Nanobody mutations against primosomal replication protein N

This site on primosomal replication protein N, from Burkholderiales, is built mostly from strands and mixes small hydrophobic patches with amide, hydroxyl and acidic side chains. A binder must cover the former without leaving the latter short of polar partners.

Target sequence: MGDGAANRVELSGVLVEREALRYTPAGIAMLNARLSHGSEAIEAGQPRQLDFELPVRFAGSIAARADRLSLGEQLVVTGFLAPRRRQSKSLVLHVTDFASPGRSTN

Starting nanobody, the first template: EVQLQASGGGLVQPGGSLRLSCAASGISLKFHPMSWYRQAPGKQREVVATIISPGKIVYQDSVEGRFTISRDMAKNTVYLQMNSLKPEDTAVYFCNAFIISASPENYWGQGTQVTVSS

Structures and binding outcomes alike come from a predictive model, with nothing measured. Each mutant is compared with the template, the best design so far. Numbering is sequential along each chain, rather than by antibody convention. Mutated residues are the nanobody's, and the residues they touch are the target's.

1. S35K, S53N and K56H. Ser35 hydrogen-bonds to Gln74, Ser53 lacks a steady contact, and Lys56 bonds to Ser36 and salt-bridges Asp51 and Glu53. Next to the template, this mutant is predicted to bind far worse. No reliable pose emerges; crowding at 35 and lost charge at 56 are both plausible causes.

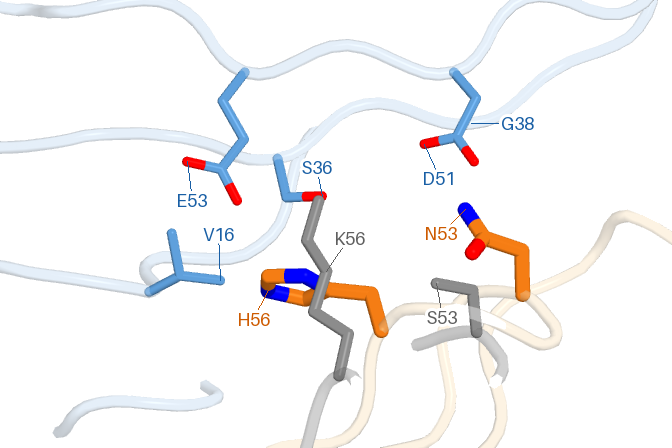
K56H and S53N near target Ser36, Asp51 and Glu53, with old side chains gray, new ones orange and target residues blue. The close-ups each come from a single predicted structure, whose polar contacts are dashed; the text goes by what most predictions agree on, which may be fewer bonds.

2. S35D, F98L and I100L. Ser35 bonds to Gln74; in CDR3, Phe98 lies against Gln74 and Pro101, and Ile100 against Ser12. The computed consequence for complex formation is a loss. Asp35 keeps its bond and both leucines reach Val76, but Leu98 leaves Pro101, and the nanobody's Asn96 releases Gln74. The polar arrangement around that glutamine may be easily disturbed.

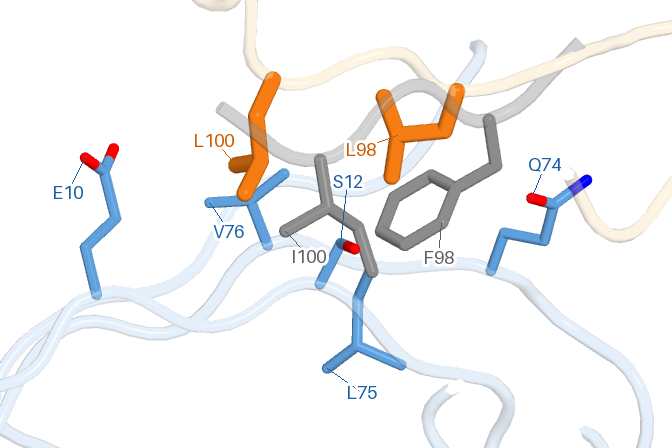
F98L and I100L near target Ser12, Gln74 and Val76, with the old binder laid onto the new pose.

3. S35H, N96D and F98W. All three original residues meet Gln74, Ser35 and Asn96 through hydrogen bonds. The binding outlook is likely very negative. The model cannot place this mutant confidently, perhaps because larger rings and a new charge converge on one glutamine.

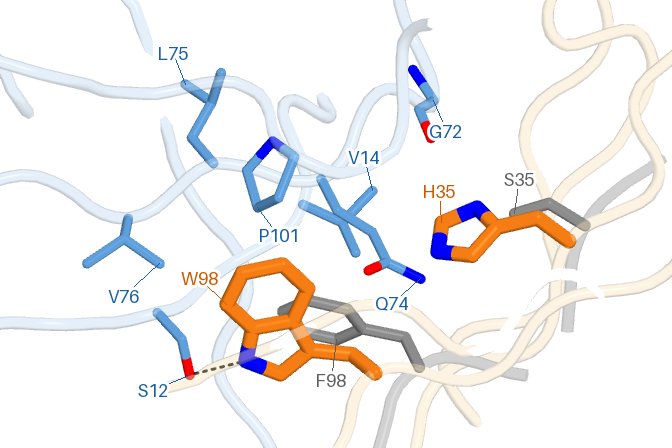
F98W and S35H near target Gln74, Val76 and Pro101.

4. K56R, I57E and N106V. In CDR2, Lys56 engages Ser36, Asp51 and Glu53, while Ile57 has no regular partner; Asn106 rests on Pro101. Predicted affinity turns out higher, and this mutant becomes the template. Arg56 retains only the Glu53 bridge but adds packing on Val16, Glu57 stays clear, and Val106 offers Pro101 a nonpolar neighbor. Either change in packing could contribute.

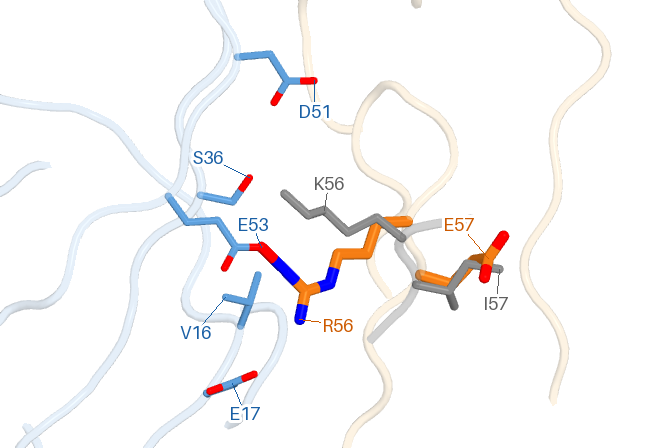
K56R and I57E near target Val16, Asp51 and Glu53.

5. S35L, P54R and R56I. Ser35 bonds to Gln74, Pro54 grazes Asp51, and Arg56 spans Val16 and Glu53. The mutant is expected to bind worse than the template. Arg54 takes over the Glu53 bridge, but Ile56 loses contact and Leu35 can only lean on Gln74. Relocating the charge apparently fails to offset these losses.

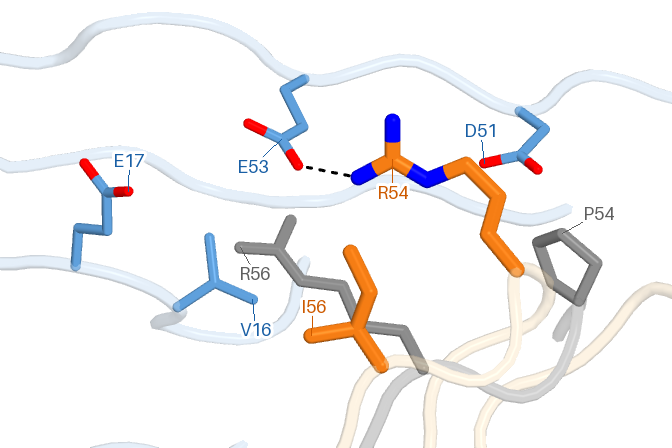
P54R and R56I near target Val16, Asp51 and Glu53.

6. R56N and V58N. Arg56 meets Val16 and Glu53, and Val58 covers Val16, Leu71 and Gly72. The modelled effect on the complex is a loss. Asn56 bonds to Ser36 and Asn58 to the Gly72 backbone, but the pose shifts, shedding contacts with target Val14, Gln49 and Gly102. The new bonds seem a poor exchange for hydrophobic cover and a salt bridge.

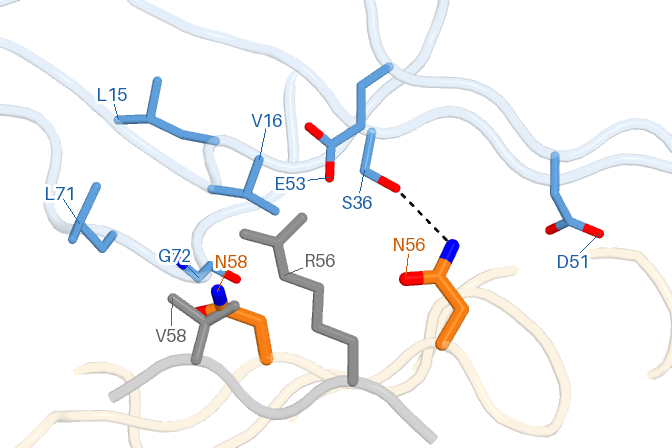
V58N and R56N near target Val16, Ser36, Leu71 and Gly72.

7. T50I and F98Y. Thr50 sits on Val14 and Gly72 and hydrogen-bonds to the Gly72 backbone; Phe98 touches Gln74, Val76 and Pro101. The predicted outlook is strongly negative, with no trustworthy pose. Isoleucine cannot make the threonine's side-chain bond, a possible cause that this pair does not isolate.

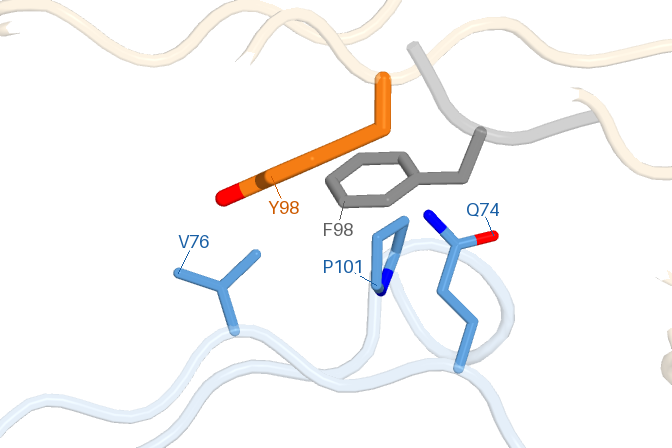
F98Y near target Gln74, Val76 and Pro101.

8. K30R, F31I and T50Q. In CDR1, Lys30 brushes Gln49 and Phe31 contacts Glu40 and Gln49; Thr50 holds Val14 and Gly72. Computed affinity falls sharply, and the pose is again uncertain. Glutamine is polar but longer than threonine, so position 50 may demand the right size too, although the CDR1 mutations could share responsibility.

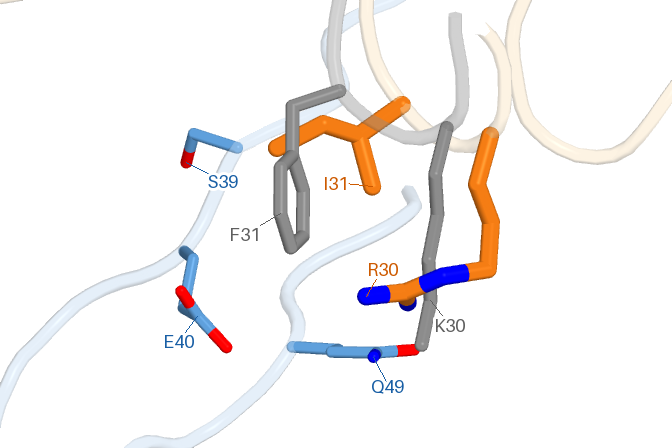
F31I and K30R near target Ser39, Glu40 and Gln49.

9. P54V and R56Q. Pro54 skims Asp51, while Arg56 contacts Val16 and bridges to Glu53. The mutant is predicted to bind about as well as the template, which stays. Val54 settles against Asp51, and Gln56 hardly reaches either former partner. The salt bridge thus appears dispensable here, possibly offset by packing at 54.

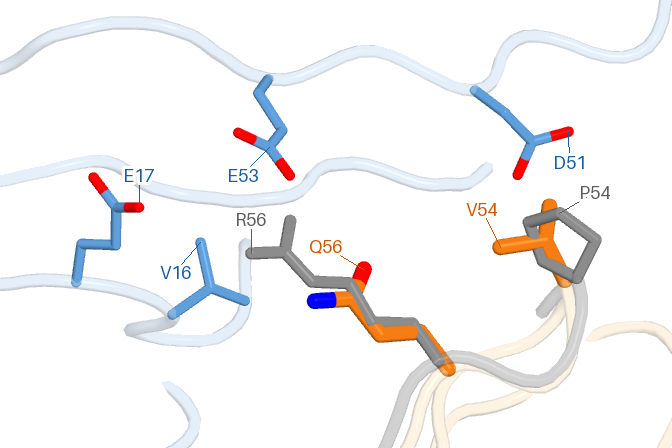
R56Q and P54V near target Val16, Asp51 and Glu53.

10. I52L and P54Y. Ile52 lies on Val14 and Ser36, and Pro54 only just reaches Asp51. The computed result is a gain, making this the template. Leu52 keeps the same partners, while Tyr54 packs against Asp51 and hydrogen-bonds to Ser36 and Glu53. A long ring tipped with a hydroxyl suits this polar patch, so tyrosine is the likelier contributor.

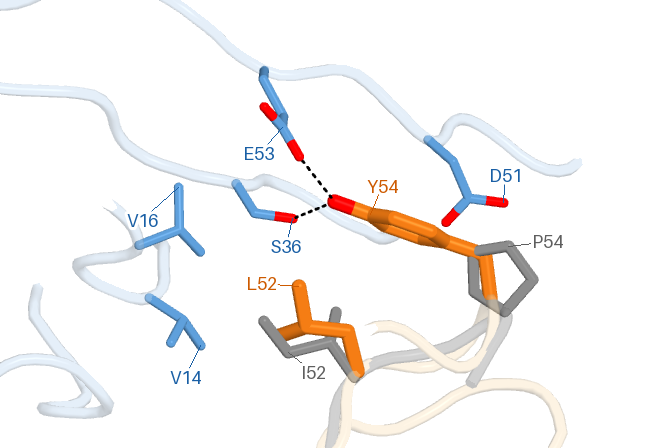
I52L and P54Y near target Val14, Ser36, Asp51 and Glu53.

11. S35T and V58P. Ser35 is a Gln74 partner in the starting model, and Val58 covers Val16, Leu71 and Gly72. The binding outlook is likely negative. Thr35 bonds to Gln74, but Pro58 misses Val16, and the nanobody's Leu52 leaves target Ser36. Proline may distort the CDR2 strand, though threonine's extra methyl could also matter.

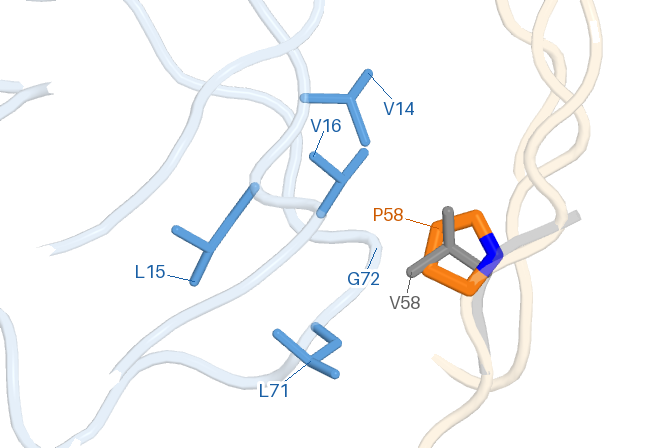
V58P near target Val16, Leu71 and Gly72.

12. F31T, F98Y and I100P. Phe31 touches Gln49; Phe98 spreads over Ser12, Gln74, Leu75, Val76 and Pro101; Ile100 meets Ser12. Predicted affinity rises, and the template is replaced. Thr31 and Pro100 keep those partners, while Tyr98 narrows to Ser12, Gln74 and Pro101. Nanobody Tyr54 adds packing on target Glu53, and Arg56 on Glu17, so the benefit may be a better overall fit. Tyr98 is evidently tolerated, pointing to T50I in mutant 7.

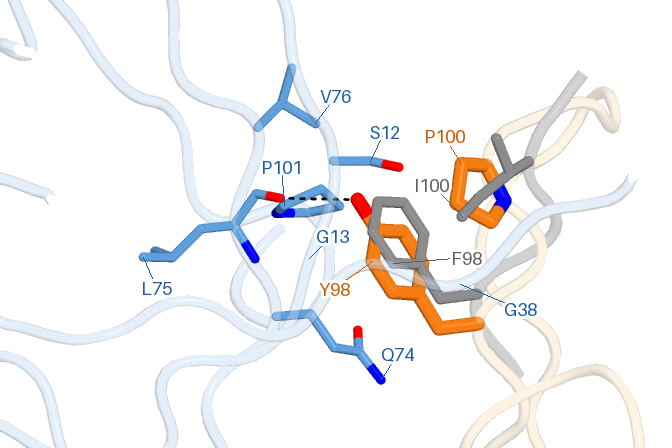
F98Y and I100P near target Ser12, Gln74 and Pro101.

13. V58L, Y98F and P100I. Val58 covers Val16, Leu71 and Gly72; Tyr98 meets Ser12, Gln74 and Pro101; Pro100 touches Ser12. Against the template, modelled binding is worse. Phe98 spreads wider, but Leu58 loses Leu71, Ile100 loses Ser12, and nanobody Tyr54 stops packing on target Asp51 and Glu53. Broader contact at 98 seems not to compensate.

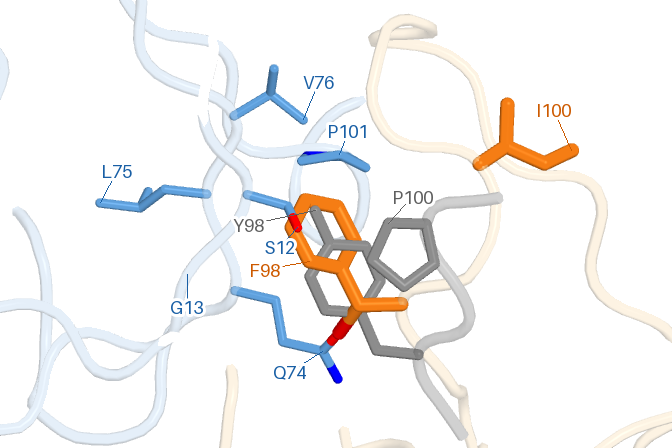
Y98F and P100I near target Ser12, Gln74, Val76 and Pro101.

14. V58L, Y98F and A102R. Val58 and Tyr98 start with those same partners, and Ala102 has no lasting contact. The predicted consequence is no real difference, so the template stands. Leu58 retains Leu71, Phe98 moves toward Gly13 and Val14, and Arg102 stays unengaged. Comparison with mutant 13 suggests that Pro100 helps, perhaps by stiffening CDR3, unless Arg102 compensates indirectly.

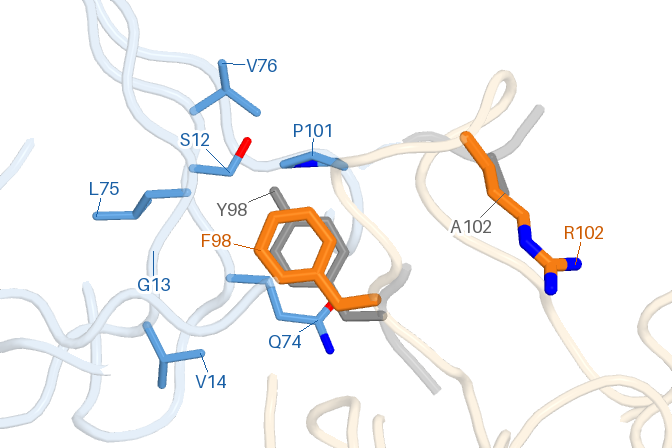
Y98F and A102R near target Ser12, Val14 and Gln74.

15. V58L and P104A. Val58 rests on Val16, Leu71 and Gly72, while Pro104 stands clear. The computed outlook is negative. Leu58 loses Leu71, Ala104 merely brushes Val76 and Pro101, and neighboring CDR2 contacts thin out. Since mutant 14 tolerates Leu58, a looser CDR3 may contribute.

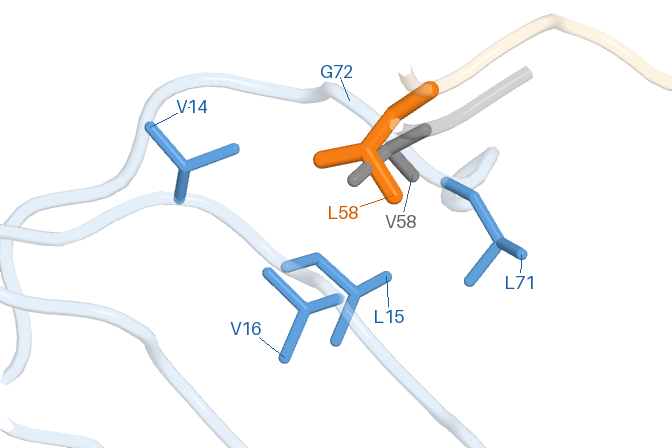
V58L near target Val16, Leu71 and Gly72.

16. T50I, N96T and Y98L. Thr50 bonds to the Gly72 backbone, Asn96 bonds to Gln74, and Tyr98 contacts Ser12, Gln74 and Pro101. Predicted affinity turns out much lower. Ile50 still packs on Val14 and Gly72, but both hydrogen bonds vanish and Leu98 reaches only Gln74. Nonpolar contact alone appears insufficient at this center.

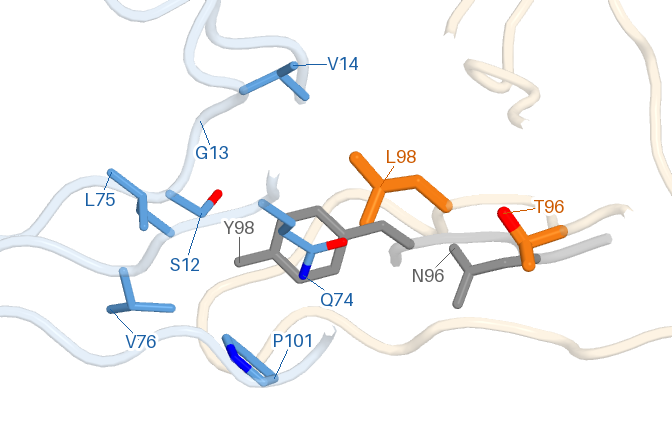
Y98L and N96T near target Ser12, Gln74 and Pro101.

17. T31S, Y54R and V106I. Thr31 touches Gln49, Tyr54 engages Ser36, Asp51 and Glu53, and Val106 rests on Pro101. The mutant is expected to bind about equally well and is not carried forward. Ser31 loses contact, Ile106 keeps Pro101, and Arg54 salt-bridges Asp51, plausibly standing in for tyrosine's hydrogen bonds.

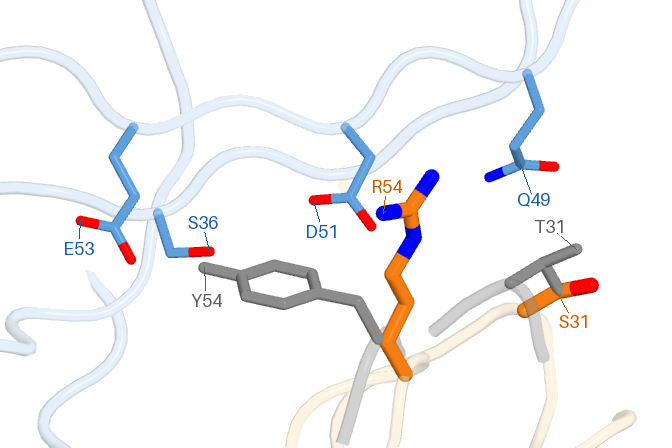
Y54R and T31S near target Ser36, Gln49, Asp51 and Glu53.

The best design is mutant 12, carrying F31T, I52L, P54Y, K56R, I57E, F98Y, I100P and N106V. It is predicted to bind far better than the start, with moderate confidence in the interface.

Final sequence: EVQLQASGGGLVQPGGSLRLSCAASGISLKTHPMSWYRQAPGKQREVVATILSYGREVYQDSVEGRFTISRDMAKNTVYLQMNSLKPEDTAVYFCNAYIPSASPEVYWGQGTQVTVSS

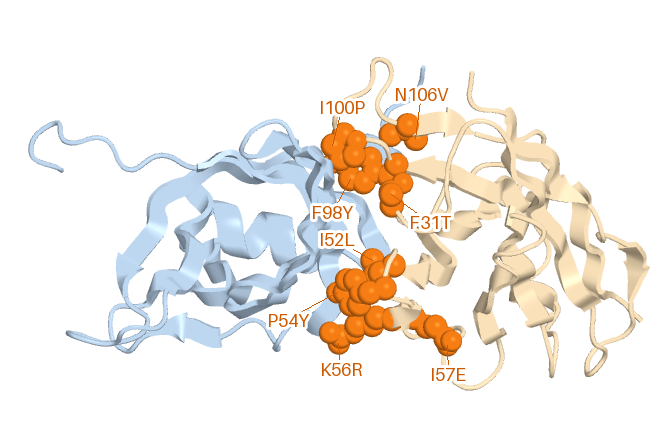
The final complex, with the target pale blue, the binder pale orange and side chains that differ from the start as orange spheres.

The predictions favor compact polar residues at the center: nanobody Thr50 bonding to the target's Gly72 backbone, Asn96 bonding to target Gln74, and serine at 35. Every mutant altering these positions fares worse, though always alongside other mutations. The target's hydrophobic Val14, Val16 and Leu71 suit the nanobody's Leu52 and Val58. Target Ser36, Asp51, Glu53 and Glu17 favor long polar or basic partners, with tyrosine or arginine at nanobody position 54 and arginine at 56. In CDR3, the models favor an aromatic ring at 98 over target Gln74, proline at 100 beside target Ser12, and valine or isoleucine at 106 against target Pro101. They argue against added bulk at 35 and 50, asparagine or proline at 58, and trading the central hydrogen bonds for nonpolar packing.